The site on this target, a SelT/selW/selH selenoprotein from Alphaproteobacteria, posed a mixed chemical problem. Glycines and a pair of cysteines offered little side-chain bulk to grip and left backbone exposed, while flexible arginines and lysines surrounded them with positive charge. A binder had to fit closely against the former while accommodating the latter.

Target sequence: MSEVTIVYCRPCGYEKRAKEAAAALREQLALESDLVPGRGGIFEVRIGDRIVASRSKGHFPSPDEIVAAVAAARH

Starting binder, a minibinder of 81 residues: SAEEKFEQIIAKVKEEIEELDLDEAKALILEAIIDNFPDEMEEEIDEKIDTEADKMEKAGPKTLEEYMKYYRELYIDLANL

Co-folded model of the target and the binder:
């Protein structure tokens, strides 16, 4: 079971960004991520059931923002 | 018109799209469309994205050109709310 889940809208074109986030988490925090398709324009990074980073209107989190959010949430 | 506005949105990102793979181009176009609507419409935007995403999954488009009709429909429907 991976510690991190990245839920993303597959037809929206978010798969590459999900993979980049997973790679950044592996490289910078040594964390494994599950990539799971979702609905409705979703892009969420979760630790368990806790959403620690997400896309919203006007903001798509970068890999660096995602790593920072995950690191902060793990404290 | 809504169609003219859609073409303007695509025109603004056209050169950038040419440098992207399909996945990145889809994401850029979608975000450019969403950016044209106020934050208060986020629920309507998410609902219409879900509807168009379902259509795209059933139809199985393979090129950006094939995806474009879904982005056009998305924009026009939101603009008419």
């Amino acid at each position: 079971m991976s510690e991190v889940t990245i839920v993303y809208c597959r037809p929206c074109g978010y798969e590459k960004r999900a993979k980049e986030a997973a790679a950044a988490l592996r490289e910078q925090l040594a964390l494994e991520s599950d990539l799971v398709p979702g609905r409705g324009g979703i892009f969420e990074v979760r630790i368990g059931d806790r959403i620690v980073a997400s896309r919203s209107k006007g903001h798509f989190p970068s890999p660096d923002e995602i790593v920072a959010a995950v690191a902060a949430a793990r404290h | 018109s809504a169609e003219e506005k859609f073409e303007q949105i695509i025109a603004k990102v056209k050169e950038e799209i040419e440098e992207l793979d399909l996945d990145e181009a889809k994401a850029l176009i979608l975000e450019a469309i969403i950016d044209n609507f106020p934050d208060e419409m986020e629920e309507e935007i998410d609902e219409k994205i879900d509807t168009e995403a379902d259509k795209m999954e059933k139809a199985g488009p393979k090129t950006l050109e094939e995806y474009m009709k879904y982005y056009r429909e998305l924009y026009i429907d939101l603009a008419n709310l």

In the starting model, binder helix 2 lay along target residues Cys12 to Lys16, and helix 3 crossed the target's Pro11 and its loop from Arg39 to Gly41. All mutations were made in the binder, each mutant being built from and compared with the best design so far. Every structure and binding effect described here was computed, and none was measured.

## Positions 30 and 46

The first mutant was p.Leu30Val + p.Asp46Arg. Leu30 had rested against target Cys12, and Asp46 had formed a salt bridge with target Arg55. The modelled interaction got stronger, and both mutations were carried forward. Val30 kept the cysteine contact with a smaller side chain, while Arg46 lay against target Gly40. Close fit may have mattered more than the lost ion pair, although this mutant could not separate the two mutations.

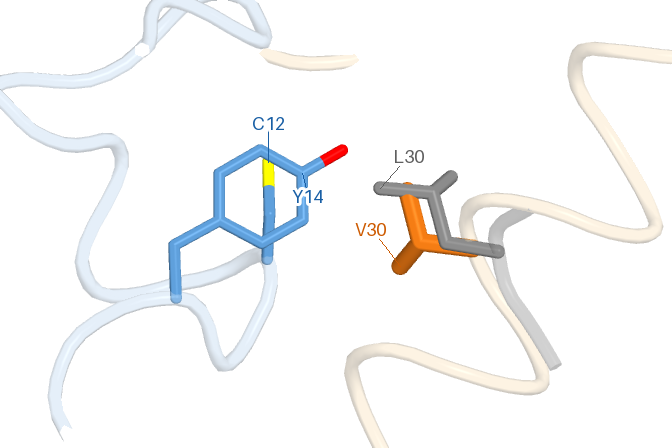
The p.Leu30Val site beside target Cys12 and Tyr14, with the old side chain gray, the new one orange and target residues blue. Here and below, any dashes link polar atoms that lie close in one sampled model; the description keeps to bonds found in a majority of the models.

## Position 50

Asp50, in helix 3, touched target Arg39 and hydrogen-bonded to the backbone of Gly40 before p.Asp50Tyr replaced it. Predicted affinity decreased sharply. The mutant could not be placed reliably on the target, leaving its contacts unknown; plausibly, a bulky ring suited this loop less well than a compact carboxylate.

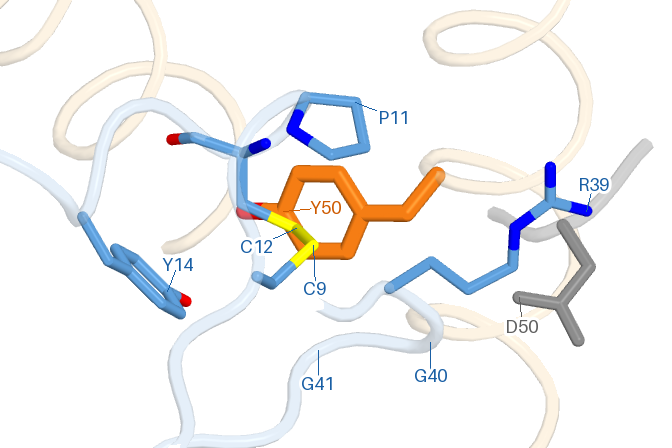
The p.Asp50Tyr mutant laid onto the earlier design's pose, near target Arg39, Gly40, Gly41 and Cys12.

## Positions 31 and 35

The pair p.Glu31Gln + p.Asp35Ser removed two acids from helix 2. Glu31 had touched and hydrogen-bonded to target Tyr14, and Asp35 had bonded to the backbone of target Gly58. The modelled interface deteriorated greatly. Gln31 retained the tyrosine bond, but Ser35 only grazed target Lys57, and binder Phe37 lost its backbone bond to that lysine. A loosened hold on this target loop was a possible cause.

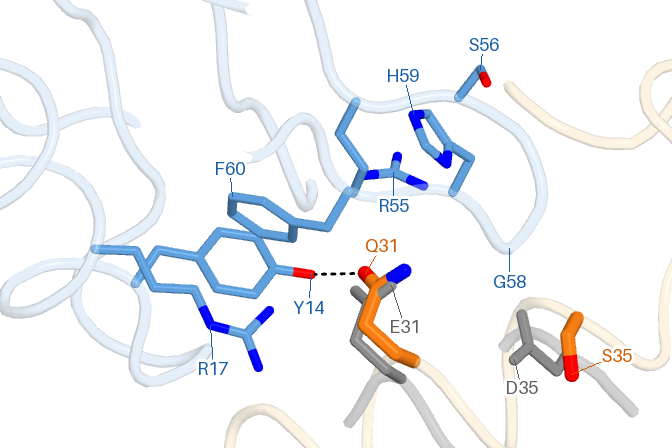
The p.Glu31Gln + p.Asp35Ser sites with target Tyr14, Arg17, Arg55 and Gly58.

## Positions 37 and 54

In p.Phe37Tyr + p.Asp54Leu, the mutations fell on a loop residue whose backbone bonded to target Lys57 and a helix 3 acid paired with target Arg39. The combination was predicted to destabilize the complex severely. No trustworthy binding pose emerged. Leucine could not have kept the salt bridge, but the added hydroxyl at position 37 might also have contributed.

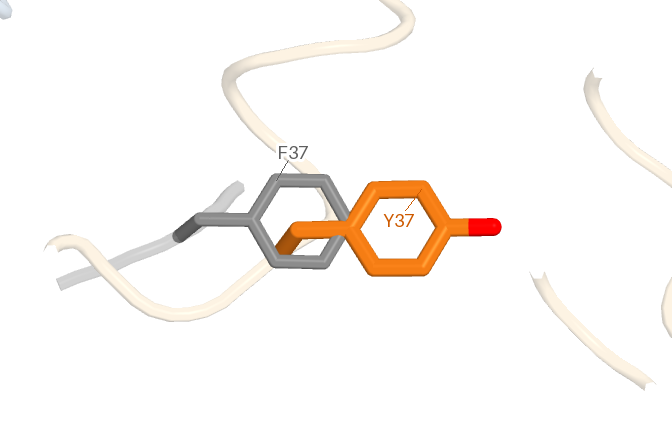
The p.Phe37Tyr site, with no target residue near enough to be drawn.

## Positions 23 and 52

Next came p.Asp23Glu + p.Glu52Met. Asp23 had touched target Gly13, Glu15 and Lys16, bonding to the backbone of the latter two; Glu52 had no steady partner. Predicted affinity increased, making this the best design so far. Glu23 kept the Gly13 contact and the Glu15 backbone bond, and Met52 brushed target Pro11. Elsewhere, binder Glu31 exchanged its bond to target Tyr14 for a salt bridge with Arg17, and binder Asp35 paired with target Arg55. These new ion pairs may have helped, but neither mutation could be credited alone.

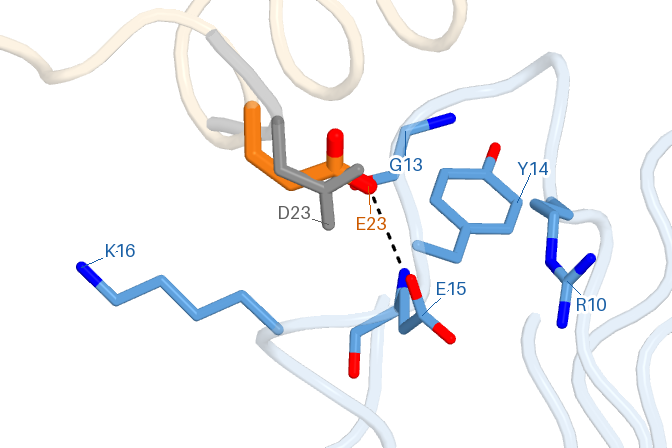
The p.Asp23Glu site beside target Gly13, Glu15 and Lys16.

## Positions 23 and 56

The mutant p.Glu23Lys + p.Met56Ile reversed the charge of the residue bonded to the backbone of target Glu15 and altered a methionine lying against target Pro11. The modelled interaction became much weaker. Lys23 touched only target Lys16, and Ile56 scarcely reached the proline. Lysine cannot accept a hydrogen bond from a backbone amide, which may have outweighed any relief of repulsion from Glu15.

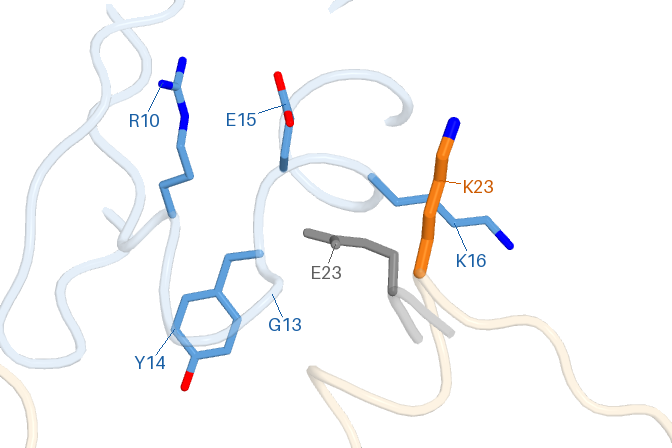
The p.Glu23Lys site with target Gly13, Glu15 and Lys16.

## Positions 46 and 50

Both residues mutated in p.Arg46Lys + p.Asp50Ser faced target Gly40, Arg46 through close contact and Asp50 through a bond to its backbone. The pair was predicted to diminish binding greatly. Yet Lys46 still touched Gly40, and Ser50 still bonded to it, while binder Ile49 shifted from target Cys12 to Gly41. The contacts explained little, though losing a negative charge beside target Arg39 may have been costly.

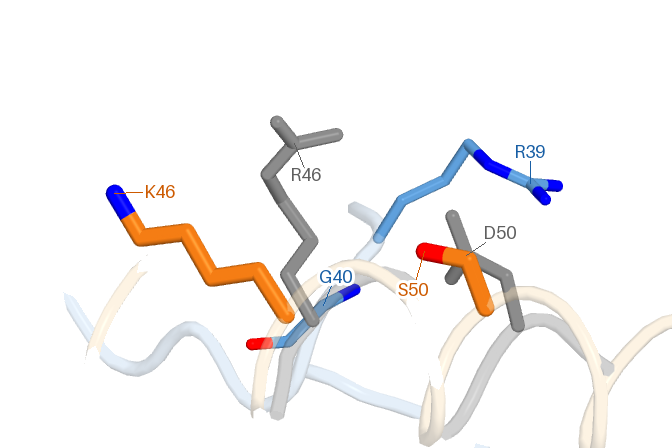
The p.Arg46Lys + p.Asp50Ser sites facing target Arg39 and Gly40.

## Positions 27 and 31

With p.Ala27Leu + p.Glu31Ala, bulk moved along helix 2. Ala27 had made a backbone bond to target Cys12 and touched Gly13 and Tyr14; Glu31 had contacted target Tyr14 and Phe60 and paired with Arg17. Predicted affinity was essentially unchanged, and the mutations were not kept. Leu27 lost the backbone bond but reached target Tyr14, Arg17 and Phe60, perhaps compensating for Ala31, which made only glancing contacts.

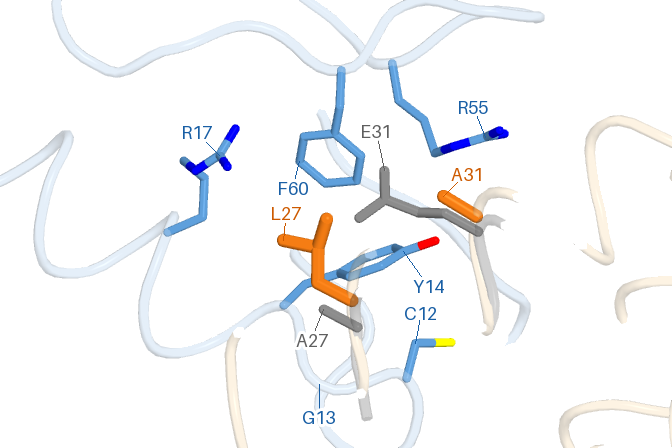
The p.Ala27Leu + p.Glu31Ala sites among target Cys12, Tyr14, Arg17 and Phe60.

## Positions 30 and 50

The mutant p.Val30Trp + p.Asp50Gln enlarged the residue against target Cys12 and neutralized the acid beside target Arg39 and Gly40. The modelled interface deteriorated markedly. Trp30 touched Cys12 and Gly41 of the target, and Gln50 kept the Gly40 backbone bond, but binder Arg46 left Gly40 and sat near the like charge of target Arg39. Crowding by the indole, loss of the acid, or both could have been responsible.

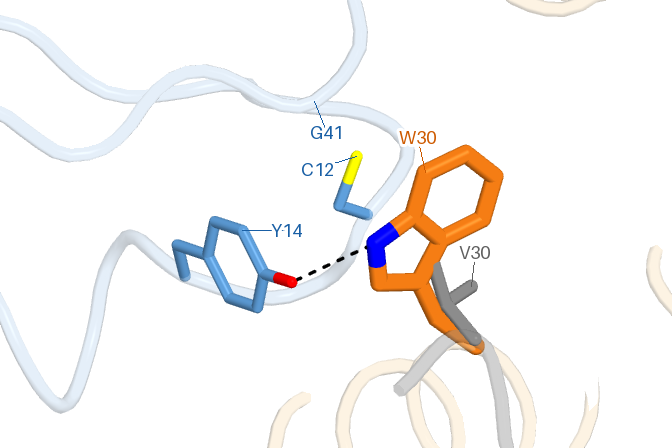
The p.Val30Trp site with target Cys12, Tyr14 and Gly41.

## Position 46

On its own, p.Arg46Asp restored the starting residue where arginine lay against target Gly40. Predicted affinity fell steeply. Asp46 touched Gly40 and bonded to the backbone of Gly41, but the salt bridges from binder Asp35 to target Arg55 and from binder Asp54 to target Arg39 disappeared. Arginine was thus favored here despite the target's basic surroundings, possibly because it supported a pose that let other binder residues pair.

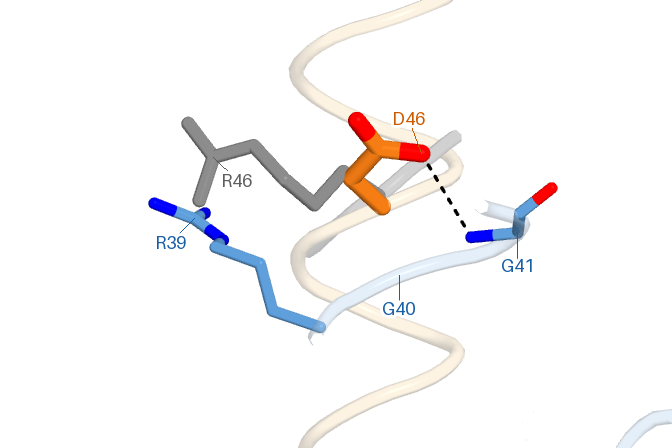
The p.Arg46Asp site beside target Arg39, Gly40 and Gly41.

## Positions 38 and 46

In p.Pro38Glu + p.Arg46His, a loop proline that only skimmed target Lys57 was mutated together with the arginine against target Gly40. The modelled interaction got weaker. Glu38 nevertheless formed a salt bridge with Lys57, and His46 touched Gly40 and bonded to its backbone. These gains did not explain the outcome; the rigidity of proline or the reach of arginine may have been missed.

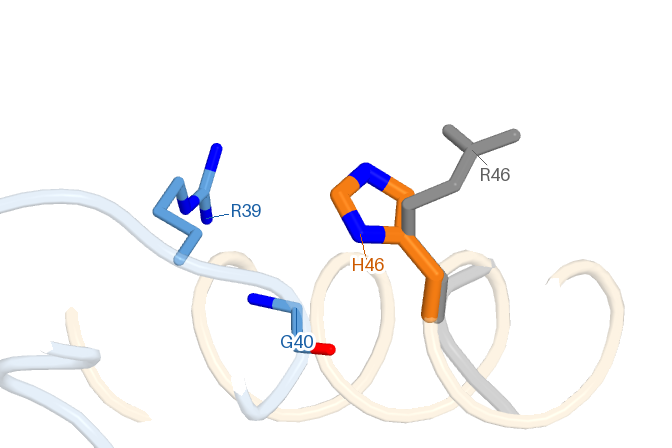
The p.Arg46His site next to target Arg39 and Gly40.

## Positions 23 and 34

The pair p.Glu23Asn + p.Ile34Asp replaced the acid bonded to the backbone of target Glu15 and an isoleucine in light contact with target Tyr14 and Arg55. It was predicted to destabilize the complex greatly. Asn23 touched target Gly13 but lost the backbone bond. Asp34 paired with target Arg55 and Lys57, while binder Asp35 lost Arg55, so the new acid may partly have competed with an existing one.

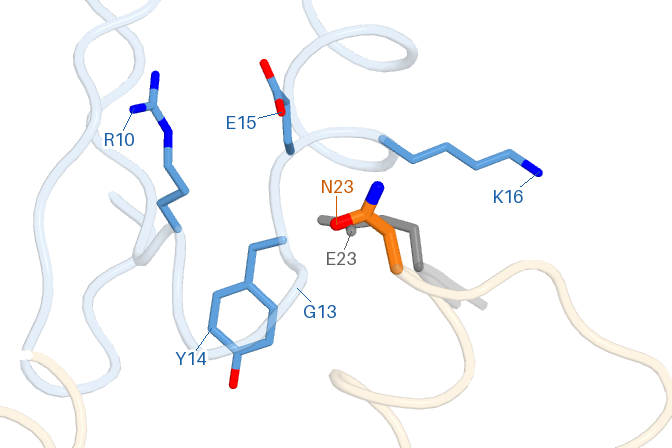
The p.Glu23Asn site near target Gly13, Glu15 and Lys16.

## Position 71

The mutation p.Tyr71Phe removed a hydroxyl from a helix 4 residue with no steady target contact. The modelled interaction stayed about as strong, and tyrosine was retained. Phe71 likewise found no lasting partner, suggesting that the hydroxyl's bond to the backbone of target Pro11, seen in some other designs, was dispensable.

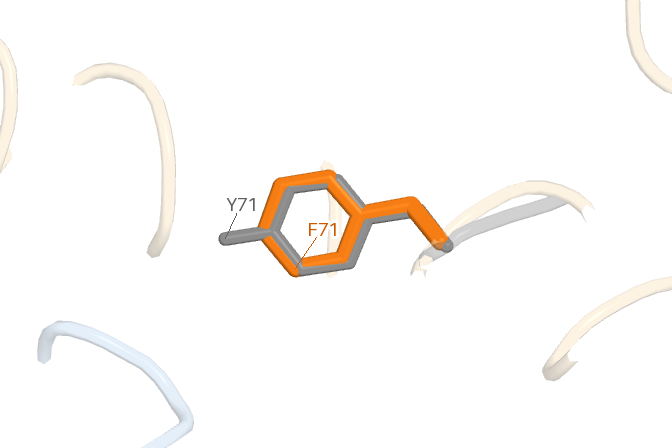
The p.Tyr71Phe site, with no target residue close enough to appear.

## Position 54

With p.Asp54Gln, a neutral amide replaced the acid that formed a salt bridge with target Arg39. This mutation alone was predicted to diminish binding sharply. Gln54 made no steady contact, and binder Met56 lost its contact with target Pro11. The ion pair probably anchored this end of helix 3, consistent with the earlier mutant containing leucine here.

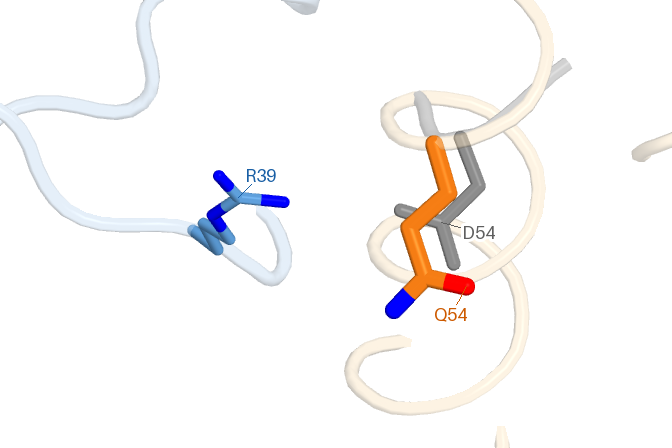
The p.Asp54Gln site and target Arg39.

## Position 24

Glu24, the residue mutated in p.Glu24Tyr, lay against target Lys16 and paired with Arg17, although it was also close to the like charge of target Glu20. The modelled interaction became far weaker. Tyr24 kept the Lys16 contact and hydrogen-bonded to Glu20, but the salt bridge was gone. Attraction to the basic residues apparently outweighed repulsion from the nearby acid.

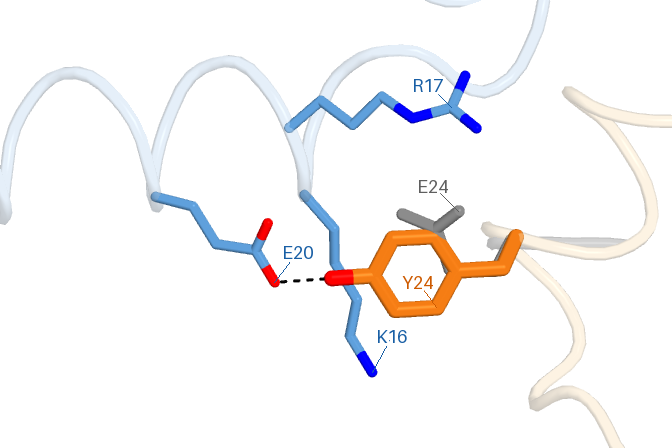
The p.Glu24Tyr site with target Lys16, Arg17 and Glu20.

## Positions 24 and 26

The mutant p.Glu24Asn + p.Lys26Leu altered the same partner of target Arg17, together with a lysine resting on target Gly13. Predicted affinity decreased substantially. Asn24 hardly reached target Lys16 and Arg17, and Leu26 only grazed target Cys12 and Gly13. The result again fitted a need for an acid at position 24, though the loss of Lys26 could have added to it.

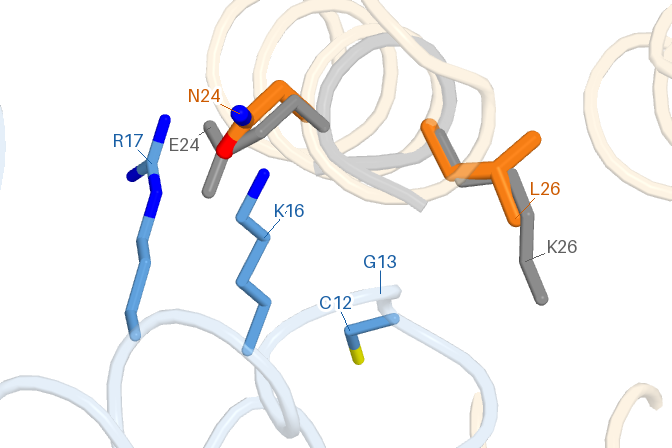
The p.Glu24Asn + p.Lys26Leu sites near target Cys12, Gly13, Lys16 and Arg17.

## Position 31

The mutation p.Glu31Thr shortened the residue that touched target Tyr14 and Phe60 and paired with Arg17. It was predicted to boost binding and was kept. Thr31 gave up the salt bridge and hydrogen-bonded to Tyr14. That bond alone was an unlikely explanation, since Gln31 had also made it. A compact side chain may have formed it with less loss of freedom, while binder Glu24 still served target Arg17.

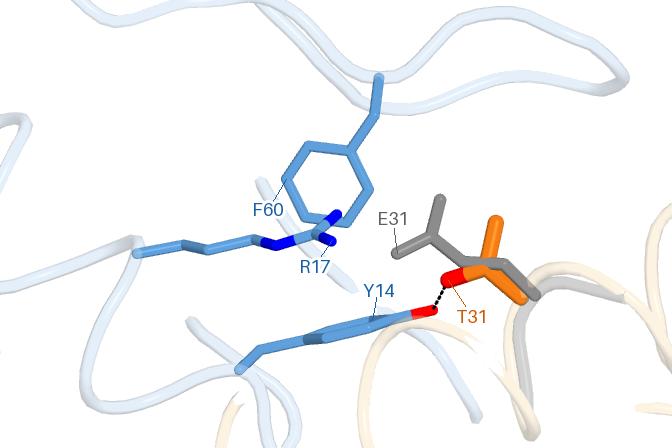
The p.Glu31Thr site with target Tyr14, Arg17 and Phe60.

## What the predictions favored

The best design overall carried p.Asp23Glu + p.Leu30Val + p.Glu31Thr + p.Asp46Arg + p.Glu52Met. Its interface was modelled with confidence, and its predicted binding was far stronger than that of the starting design.

Final binder sequence: SAEEKFEQIIAKVKEEIEELDLEEAKALIVTAIIDNFPDEMEEEIREKIDTMADKMEKAGPKTLEEYMKYYRELYIDLANL

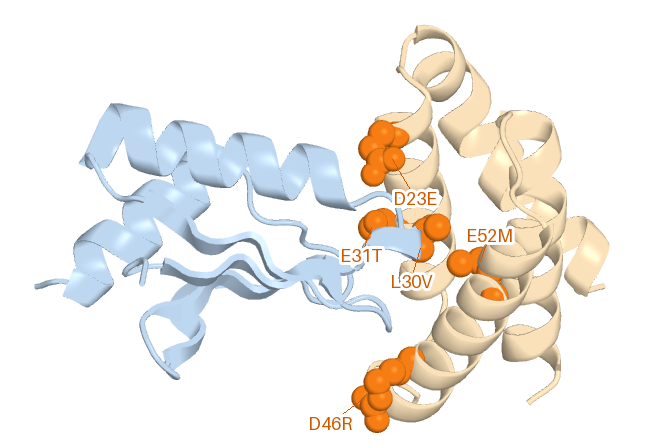
The whole final complex, with the target pale blue, the binder pale orange and the side chains differing from the start as orange spheres.

At the centre of the site, the predictions favored compact binder residues: Ala27 and Val30 against target Cys12, and Thr31 bonded to target Tyr14, although leucine at 27 was tolerated alongside alanine at 31. Around them, they favored well-placed acids, with Glu24 paired to target Arg17, Asp54 to target Arg39, and Asp50 bonded to the backbone of target Gly40. Glu23 and Asp35, bonded to the target backbone at Glu15 and Gly58, also appeared useful, but were only ever mutated in pairs. Position 46 was best served by arginine against target Gly40.

The predictions argued against neutralizing those acids, placing large aromatic rings at position 50 and perhaps 30, or adding negative charge indiscriminately. On this target, a new salt bridge counted for little in the models unless the existing fit survived it.